# Side-chain changes in a minibinder against toxin RelE4

The target was toxin RelE4 from Pseudomonadota.

Target sequence: MHSLVWKKQALADLLKIVQHIAQDNPDAAEALADDIEAKVGKLREFPEMYNPGRKRGTRELVAHENYIVVYRVTVKRVDVLRVKHAAQQWP

Starting binder sequence: MTVEEKIRALFAAYNARISRLLAFFANSIGNSDANGAAGFMALIKRAHDIYSDMLRKIAELRQ

This is the structural model for those sequences.
């Protein structure tokens, strides 16, 4: 199984998104975070189950319809790089 | 203070509280990247409870 590392920027992205949503809907913010954690957790076992990303060397998974998690797979590790809203400019 | 001014003050106070919590968390992991999700899910649950309390107080002001 691959190890899973949340890069500092990806963690900051997620926390900013959760804070923004939770101001008006704490339950929706927690549900989003739960969905992301569950899908990202599966990357330990199935690191290449999602499509190649827009940036070379990355992959993207879709969570909660509107959110994209950008990650990279190396030999023994999955690095979570960014969490973005689908309408947000990327790369 | 009007009800709307009190509501704006609650948003400002609670957002500042959350920002300090997030800054404290970021400093506690230092320059290291987080392994897995354990620490940030606890933080997200705490943020949920904090904002739920804020919304309850706003609802009381509007009664």
């Amino acid at each position: 199984m691959h190890s899973l590392v949340w890069k500092k920027q990806a963690l900051a992205d997620l926390l900013k998104i959760v804070q923004h949503i939770a101001q008006d809907n704490p339950d929706a913010a927690e549900a989003l975070a739960d969905d992301i954690e569950a899908k990202v957790g599966k990357l330990r076992e199935f690191p290449e189950m999602y499509n190649p990303g827009r940036k070379r060397g990355t992959r993207e998974l879709v969570a909660h319809e509107n959110y994209i998690v950008v990650y990279r797979v190396t030999v023994k590790r999955v690095d979570v790089l960014r969490v973005k809203h689908a309408a947000q400019q990327w790369p | 203070m009007t009800v709307e001014e009190k509501i704006r003050a609650l948003f400002a106070a609670y957002n500042a509280r959350i920002s300090r919590l997030l800054a404290f968390f970021a400093n506690s992991i230092g320059n290291s990247d987080a392994n897995g999700a354990a620490g940030f899910m606890a933080l997200i649950k705490r943020a949920h409870d904090i904002y739920s309390d804020m919304l309850r107080k706003i609802a009381e002001l509007r009664q």

All structures and outcomes were computed predictions, and none was confirmed by experiment.

## Candidate 1: Phe11 to Tyr, Met41 to Asn and Tyr51 to Phe

In the starting binder, the first baseline, Phe11 of helix 1 lay against target Gln23. In helix 2, Met41 touched target Ala33, Asp34 and Glu37, while Tyr51 hydrogen-bonded to target Gln19 and touched Ala22 and Gln23. The calculation strongly disfavored the candidate. No reliable pose emerged; lost methionine packing or the missing Tyr51 hydroxyl may have contributed.

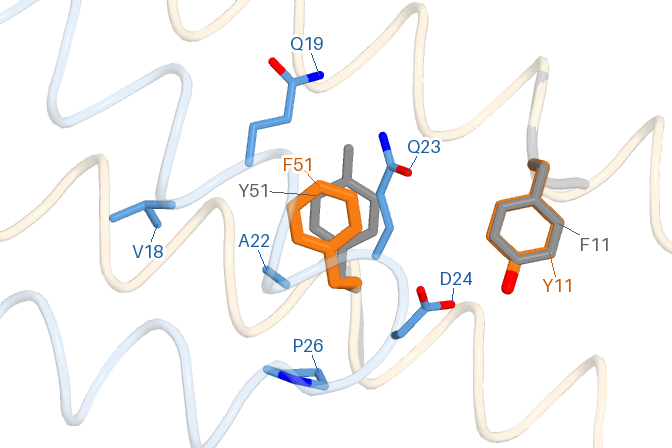
Tyr51 to Phe and Phe11 to Tyr overlaid on the baseline pose, with old side chains gray, new ones orange and target residues, including Gln19 and Gln23, blue. Each close-up shows one of several predicted models, with close polar atoms joined by dashes; the discussion ignores those that don't recur across predictions.

## Candidate 2: Phe25 to Met

Binder Phe25, in helix 1, rested on target Leu11 and Leu15. The methionine variant was predicted to bind more weakly. It could not be placed with confidence, but a flexible chain may cover these leucines less well than a rigid ring.

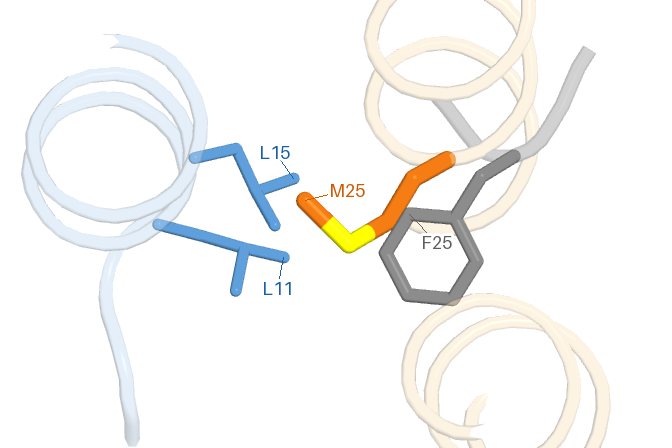
Phe25 to Met overlaid on the baseline pose, beside target Leu11 and Leu15.

## Candidate 3: Asp33 to Leu and Leu55 to Lys

Asp33, in the binder's loop, touched target Val5 and formed a salt bridge with Lys7, while Leu55 in helix 2 met target Pro26. The pair was strongly disfavored. No dependable pose resulted, and the cost of removing the loop's charge could not be separated from that of placing a charge beside proline.

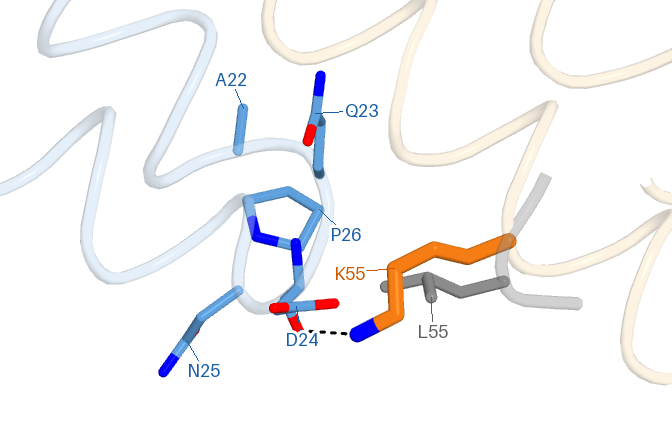
Leu55 to Lys near target Gln23, Asp24 and Pro26.

## Candidate 4: Asn35 to Trp

Binder Asn35, early in helix 2, only grazed target Leu4 and Val5. Tryptophan made predicted binding much weaker. The binder's placement became uncertain, and the faint original contacts did not explain so large an effect.

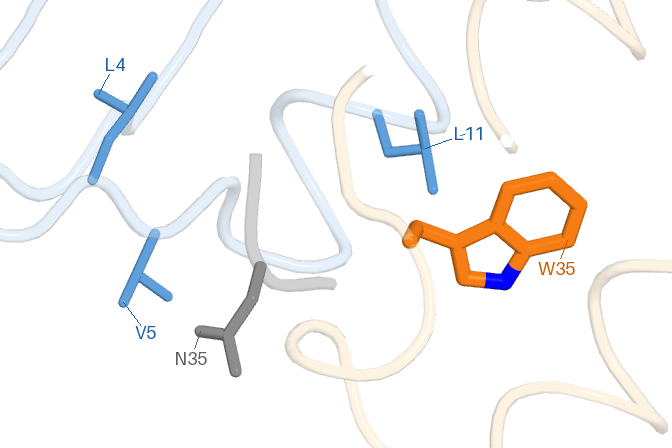
Asn35 to Trp overlaid on the baseline pose, with target Leu4, Val5 and Leu11.

## Candidate 5: Ile18 to Val

Binder Ile18, in helix 1, leaned on target Gln19. The valine variant was predicted to bind more tightly and became the baseline. Val18 kept that contact, while binder Asn31 replaced Gly30 in hydrogen bonding to target Lys8, and binder Asp33 lost its salt bridge to target Lys7. The smaller branched side chain may have let the binder settle differently.

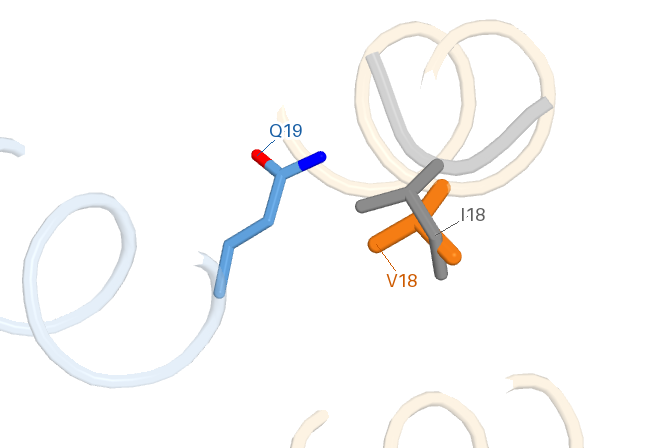
Ile18 to Val beside target Gln19.

## Candidate 6: Leu55 to Asn

Binder Leu55, late in helix 2, sat against target Pro26. The calculation strongly disfavored asparagine. Asn55 merely brushed target Gln23, Asp24 and Pro26, and the bond from binder Asn31 to target Lys8 disappeared. A short polar side chain probably covered the nonpolar proline ring poorly, consistent with the lysine in candidate 3.

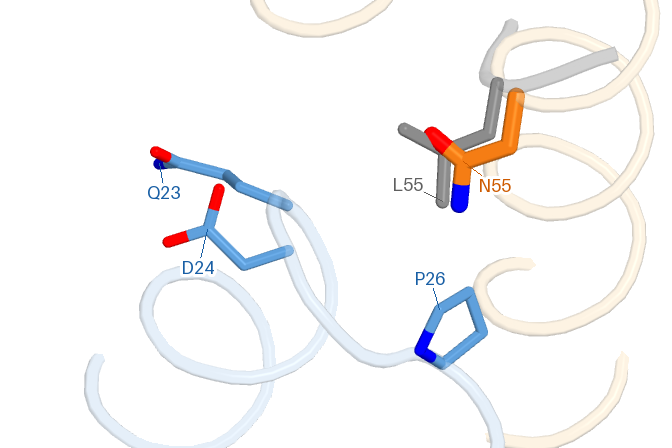
Leu55 to Asn with target Gln23, Asp24 and Pro26.

## Candidate 7: Val18 to Met and Phe40 to Ala

Binder Val18 touched target Gln19, and Phe40 in helix 2 contacted target Trp6, Leu11 and Leu14. This candidate was predicted to bind far more weakly. It had no trustworthy pose. Removing the ring with nothing to replace it may have left a hydrophobic patch uncovered, although the longer residue at position 18 could also have been responsible.

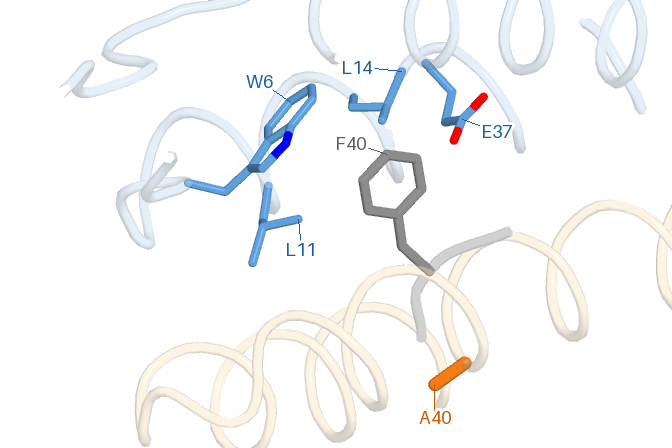
Phe40 to Ala overlaid on the baseline pose, near target Trp6, Leu11 and Leu14.

## Candidate 8: His48 to Phe

Binder His48, in helix 2, hydrogen-bonded to target Asp27 and lay against Pro26 and Glu30. The change was disfavored. Phe48 kept contact with target Glu30 but otherwise turned to Val18, Ala22, Ala29 and Ala33, while binder Asn15, Met41 and Ile44 lost some packing. The new nonpolar contacts apparently did not repay these losses and the missing hydrogen bond.

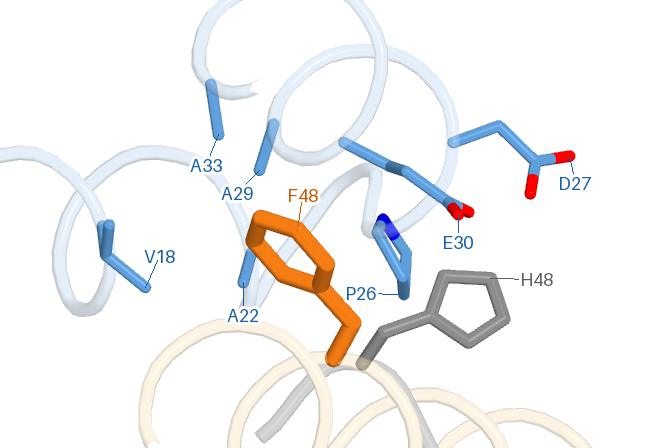
His48 to Phe among target Val18, Pro26, Asp27 and Glu30.

## Candidate 9: Leu22 to Val

Binder Leu22, in helix 1, spanned target Leu15 and Gln19. Predicted binding was weaker with valine. Val22 reached only target Leu15, and binder Asn31 lost its bond to target Lys8, suggesting that leucine's extra length was useful here.

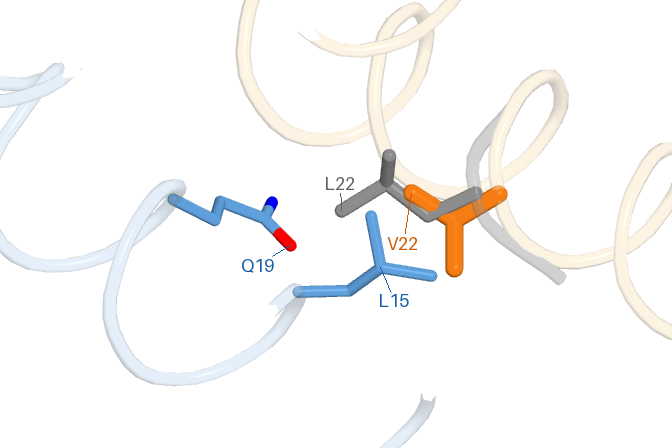
Leu22 to Val beside target Leu15 and Gln19.

## Candidate 10: Gly36 to Tyr

Binder Gly36, in helix 2, made no consistent contact with the target. The calculation favored tyrosine, which was carried forward. Tyr36 lay against target Trp6 and hydrogen-bonded to it. Binder Asn31 gained a backbone bond to the same residue, and binder Ala26 and Phe40 reached target Leu11 and Leu15, respectively, although Met41 left target Ala33. A ring with a polar tip plausibly suited the tryptophan.

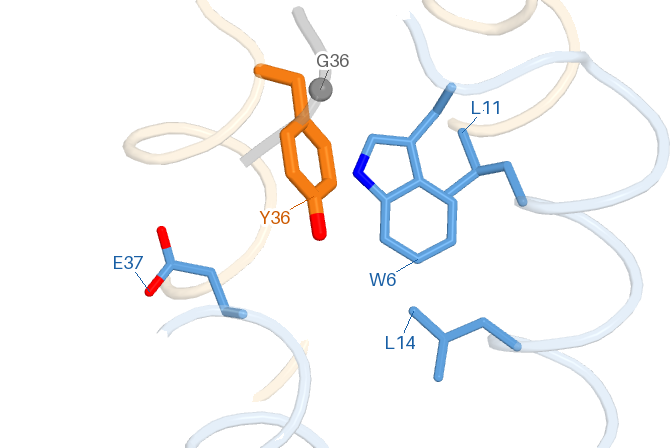
Gly36 to Tyr with target Trp6, Leu11, Leu14 and Glu37.

## Candidate 11: Ala37 to Ile

Binder Ala37, in helix 2, made only glancing contact with target Glu37. The isoleucine variant was predicted to bind more weakly. Ile37 met target Trp6 and Glu37, and helix 2 gained other packing, but binder Phe25 and Ala26 left target Leu11, and Asn31 lost its backbone bond to target Trp6. Alongside binder Tyr36 and Phe40, another bulky residue may have crowded the site.

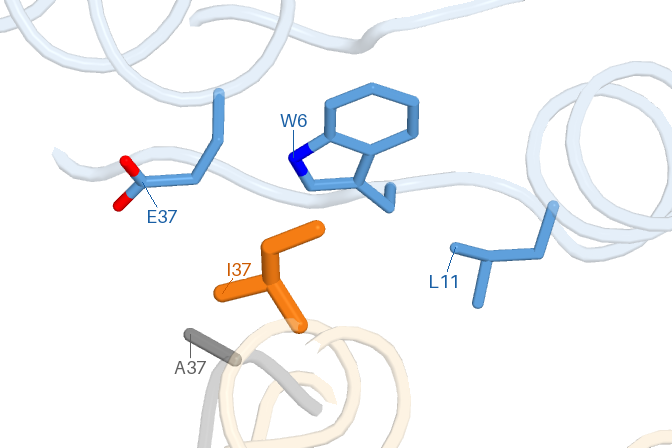
Ala37 to Ile near target Trp6, Leu11 and Glu37, with the baseline overlaid on the new pose.

## Candidate 12: Phe40 to Trp and His48 to Asn

Binder Phe40 now touched target Leu14, Leu15, Ala33 and Glu37, while His48 still met target Pro26 and Glu30 and bonded to Asp27. The combination was heavily disfavored. No convincing pose was found. Tryptophan may have been too large, or asparagine too short to replace histidine.

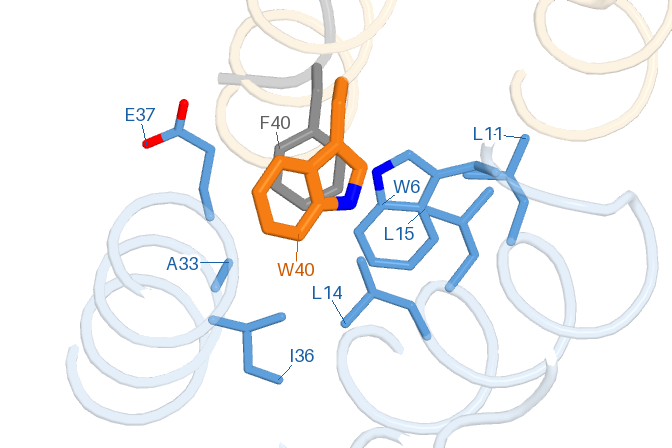
Phe40 to Trp among target Trp6, Leu14, Leu15 and Glu37.

## Candidate 13: Ser19 to Ala and Asn31 to Tyr

Binder Ser19, in helix 1, hydrogen-bonded to target Gln19. Asn31, in the binder's loop, bonded to the target backbone at Trp6 and Lys8 and lay against Lys7 and Lys8. The candidate was predicted to bind much more weakly. Ala19 scarcely reached target Gln19, and Tyr31 rested on target Leu11 instead. Lost hydrogen bonding at either position could have accounted for the result.

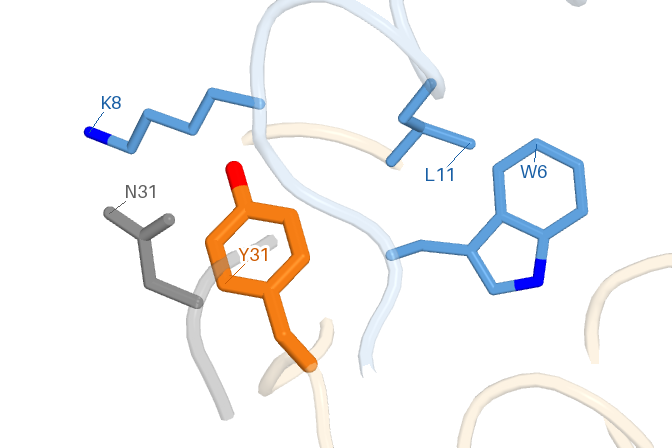
Asn31 to Tyr near target Trp6, Lys8 and Leu11, with the baseline overlaid on the new pose.

## Candidate 14: Asn15 to Leu

Binder Asn15, in helix 1, touched and hydrogen-bonded to target Gln23, while its backbone bonded to target Gln19. Leucine was strongly disfavored by the calculation. The pose was unresolved, but leucine's side chain cannot form hydrogen bonds and probably suited these glutamines poorly.

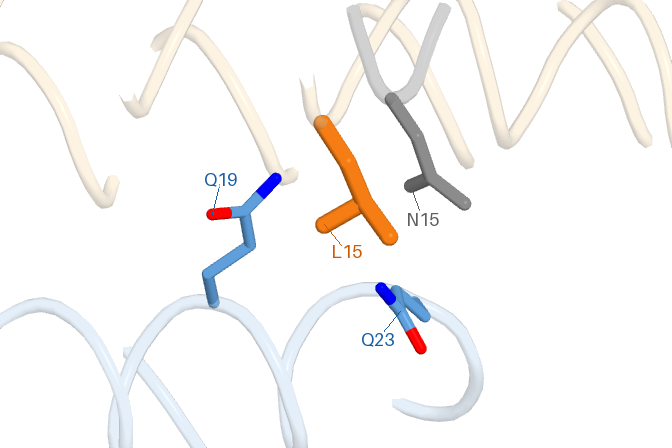
Asn15 to Leu overlaid on the baseline pose, beside target Gln19 and Gln23.

## Candidate 15: Phe11 to Arg and Ala47 to Ile

Binder Phe11 now only skimmed target Gln23, and Ala47 in helix 2 had no lasting target contact. The candidate was predicted to bind more tightly, and both changes entered the baseline. Arg11 formed a salt bridge with target Asp24 and bonded to the Gln23 backbone, while Ile47 reached target Val18. Binder Asn15 lost some contacts. Charge pairing, added hydrophobic packing or both may have helped.

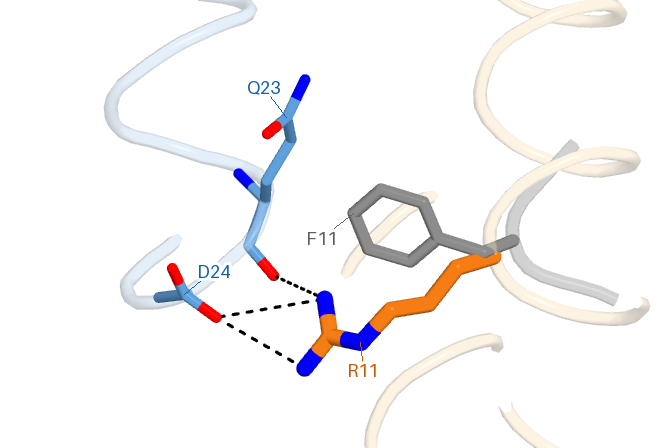
Phe11 to Arg with target Gln23 and Asp24.

## Candidate 16: Ala26 to Leu

Binder Ala26, late in helix 1, hydrogen-bonded through its backbone to target Lys8. Predicted binding was essentially unchanged, and the baseline stayed. Leu26 kept the bond and touched target Lys8, Leu11, Ala12 and Leu15, but binder Met41 parted from target Ala33 and Asp34. The gains and losses may have cancelled.

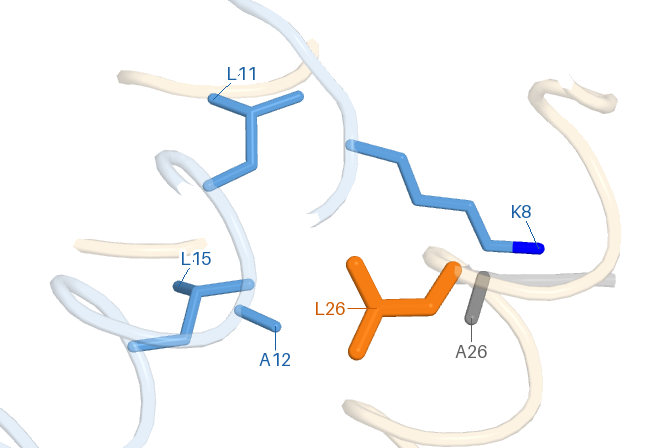
Ala26 to Leu among target Lys8, Leu11, Ala12 and Leu15.

## Candidate 17: Tyr36 to Gly, Ala37 to Ile and Phe40 to Ala

In the binder's helix 2, Tyr36 touched target Trp6 and Leu11, Ala37 had no regular target partner, and Phe40 touched target Leu11 and Leu14. The calculation favored the combination, which became the baseline. Ile37 covered target Trp6, Leu11 and Glu37, Gly36 grazed target Leu11, and Ala40 met target Leu15. Binder Ile44 gained target Leu14, while Ile47 lost target Val18.

Ile37 had been disfavored in candidate 11, and Ala40 had been part of the disfavored candidate 7. Removing the rings plausibly made room for isoleucine to take over their patch, though no single change could be credited.

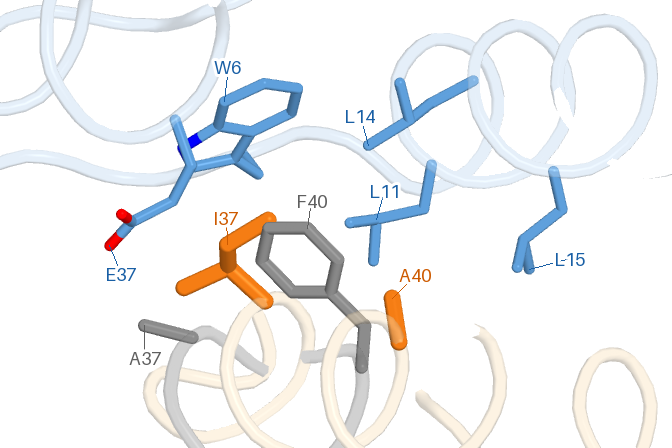
Phe40 to Ala and Ala37 to Ile with target Trp6, Leu11, Leu15 and Glu37.

## Candidate 18: Ala26 to Val and Ser32 to Gly

The backbone of binder Ala26 bonded to target Lys8, and Ser32 in the loop hydrogen-bonded to target Lys7. The calculation showed no clear preference, and neither change was kept. Val26 touched target Lys8 and Ala12, whereas Gly32 hardly reached target Val5 and Lys7. New contacts, including a restored bond from binder Asn15 to target Gln19, may have offset the lost hydrogen bonds.

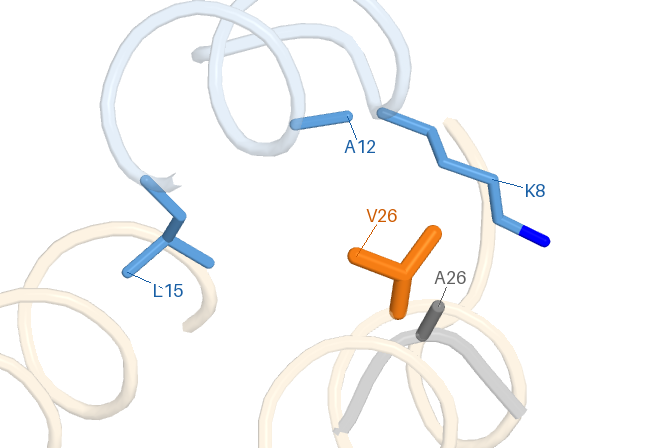
Ala26 to Val near target Lys8, Ala12 and Leu15.

## Final design

Candidate 17 ranked best overall and was predicted to bind far more tightly than the starting binder. Its net changes were Phe11 to Arg, Ile18 to Val, Ala37 to Ile, Phe40 to Ala and Ala47 to Ile.

Final binder sequence: MTVEEKIRALRAAYNARVSRLLAFFANSIGNSDANGIAGAMALIKRIHDIYSDMLRKIAELRQ

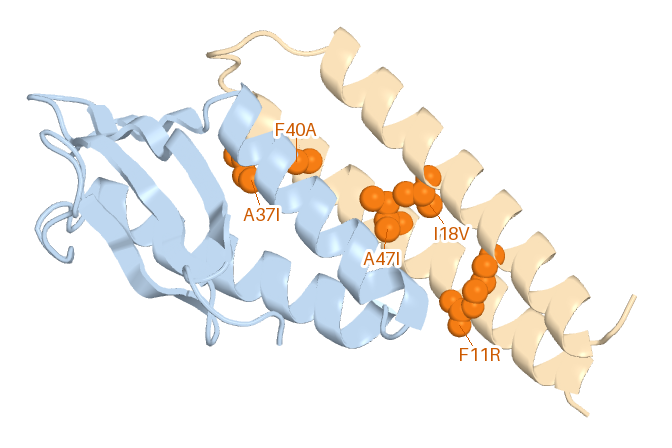
The final complex, with the target pale blue, the binder pale orange and side chains that differ from the start as orange spheres.

## What the predictions favored

The predictions favored closely fitted nonpolar cover for target Trp6, Leu11, Leu14, Leu15 and Val18, supplied by binder Leu22, Phe25, Ile37, Ala40, Leu43 and Ile44, with Met41 alongside. Leucine was preferred to valine at position 22, phenylalanine to methionine at 25, and valine to isoleucine at 18. Positions 36, 37 and 40 appeared to share limited space, best filled by isoleucine between small neighbors.

Around this core, the favored designs offered polar partners: binder Arg11 for target Asp24, Ser19 for target Gln19, His48 for target Asp27, and Asn31 for the target backbone at Lys8. Asparagine was preferred to leucine at binder position 15, whereas the reverse held at 55, against target Pro26.

The predictions argued against tryptophan at position 35, against crowding the start of helix 2, and against trading hydrogen-bonding side chains at 15 or 48 for nonpolar ones. Extra packing, as at position 26, brought no computed advantage when contacts were lost elsewhere.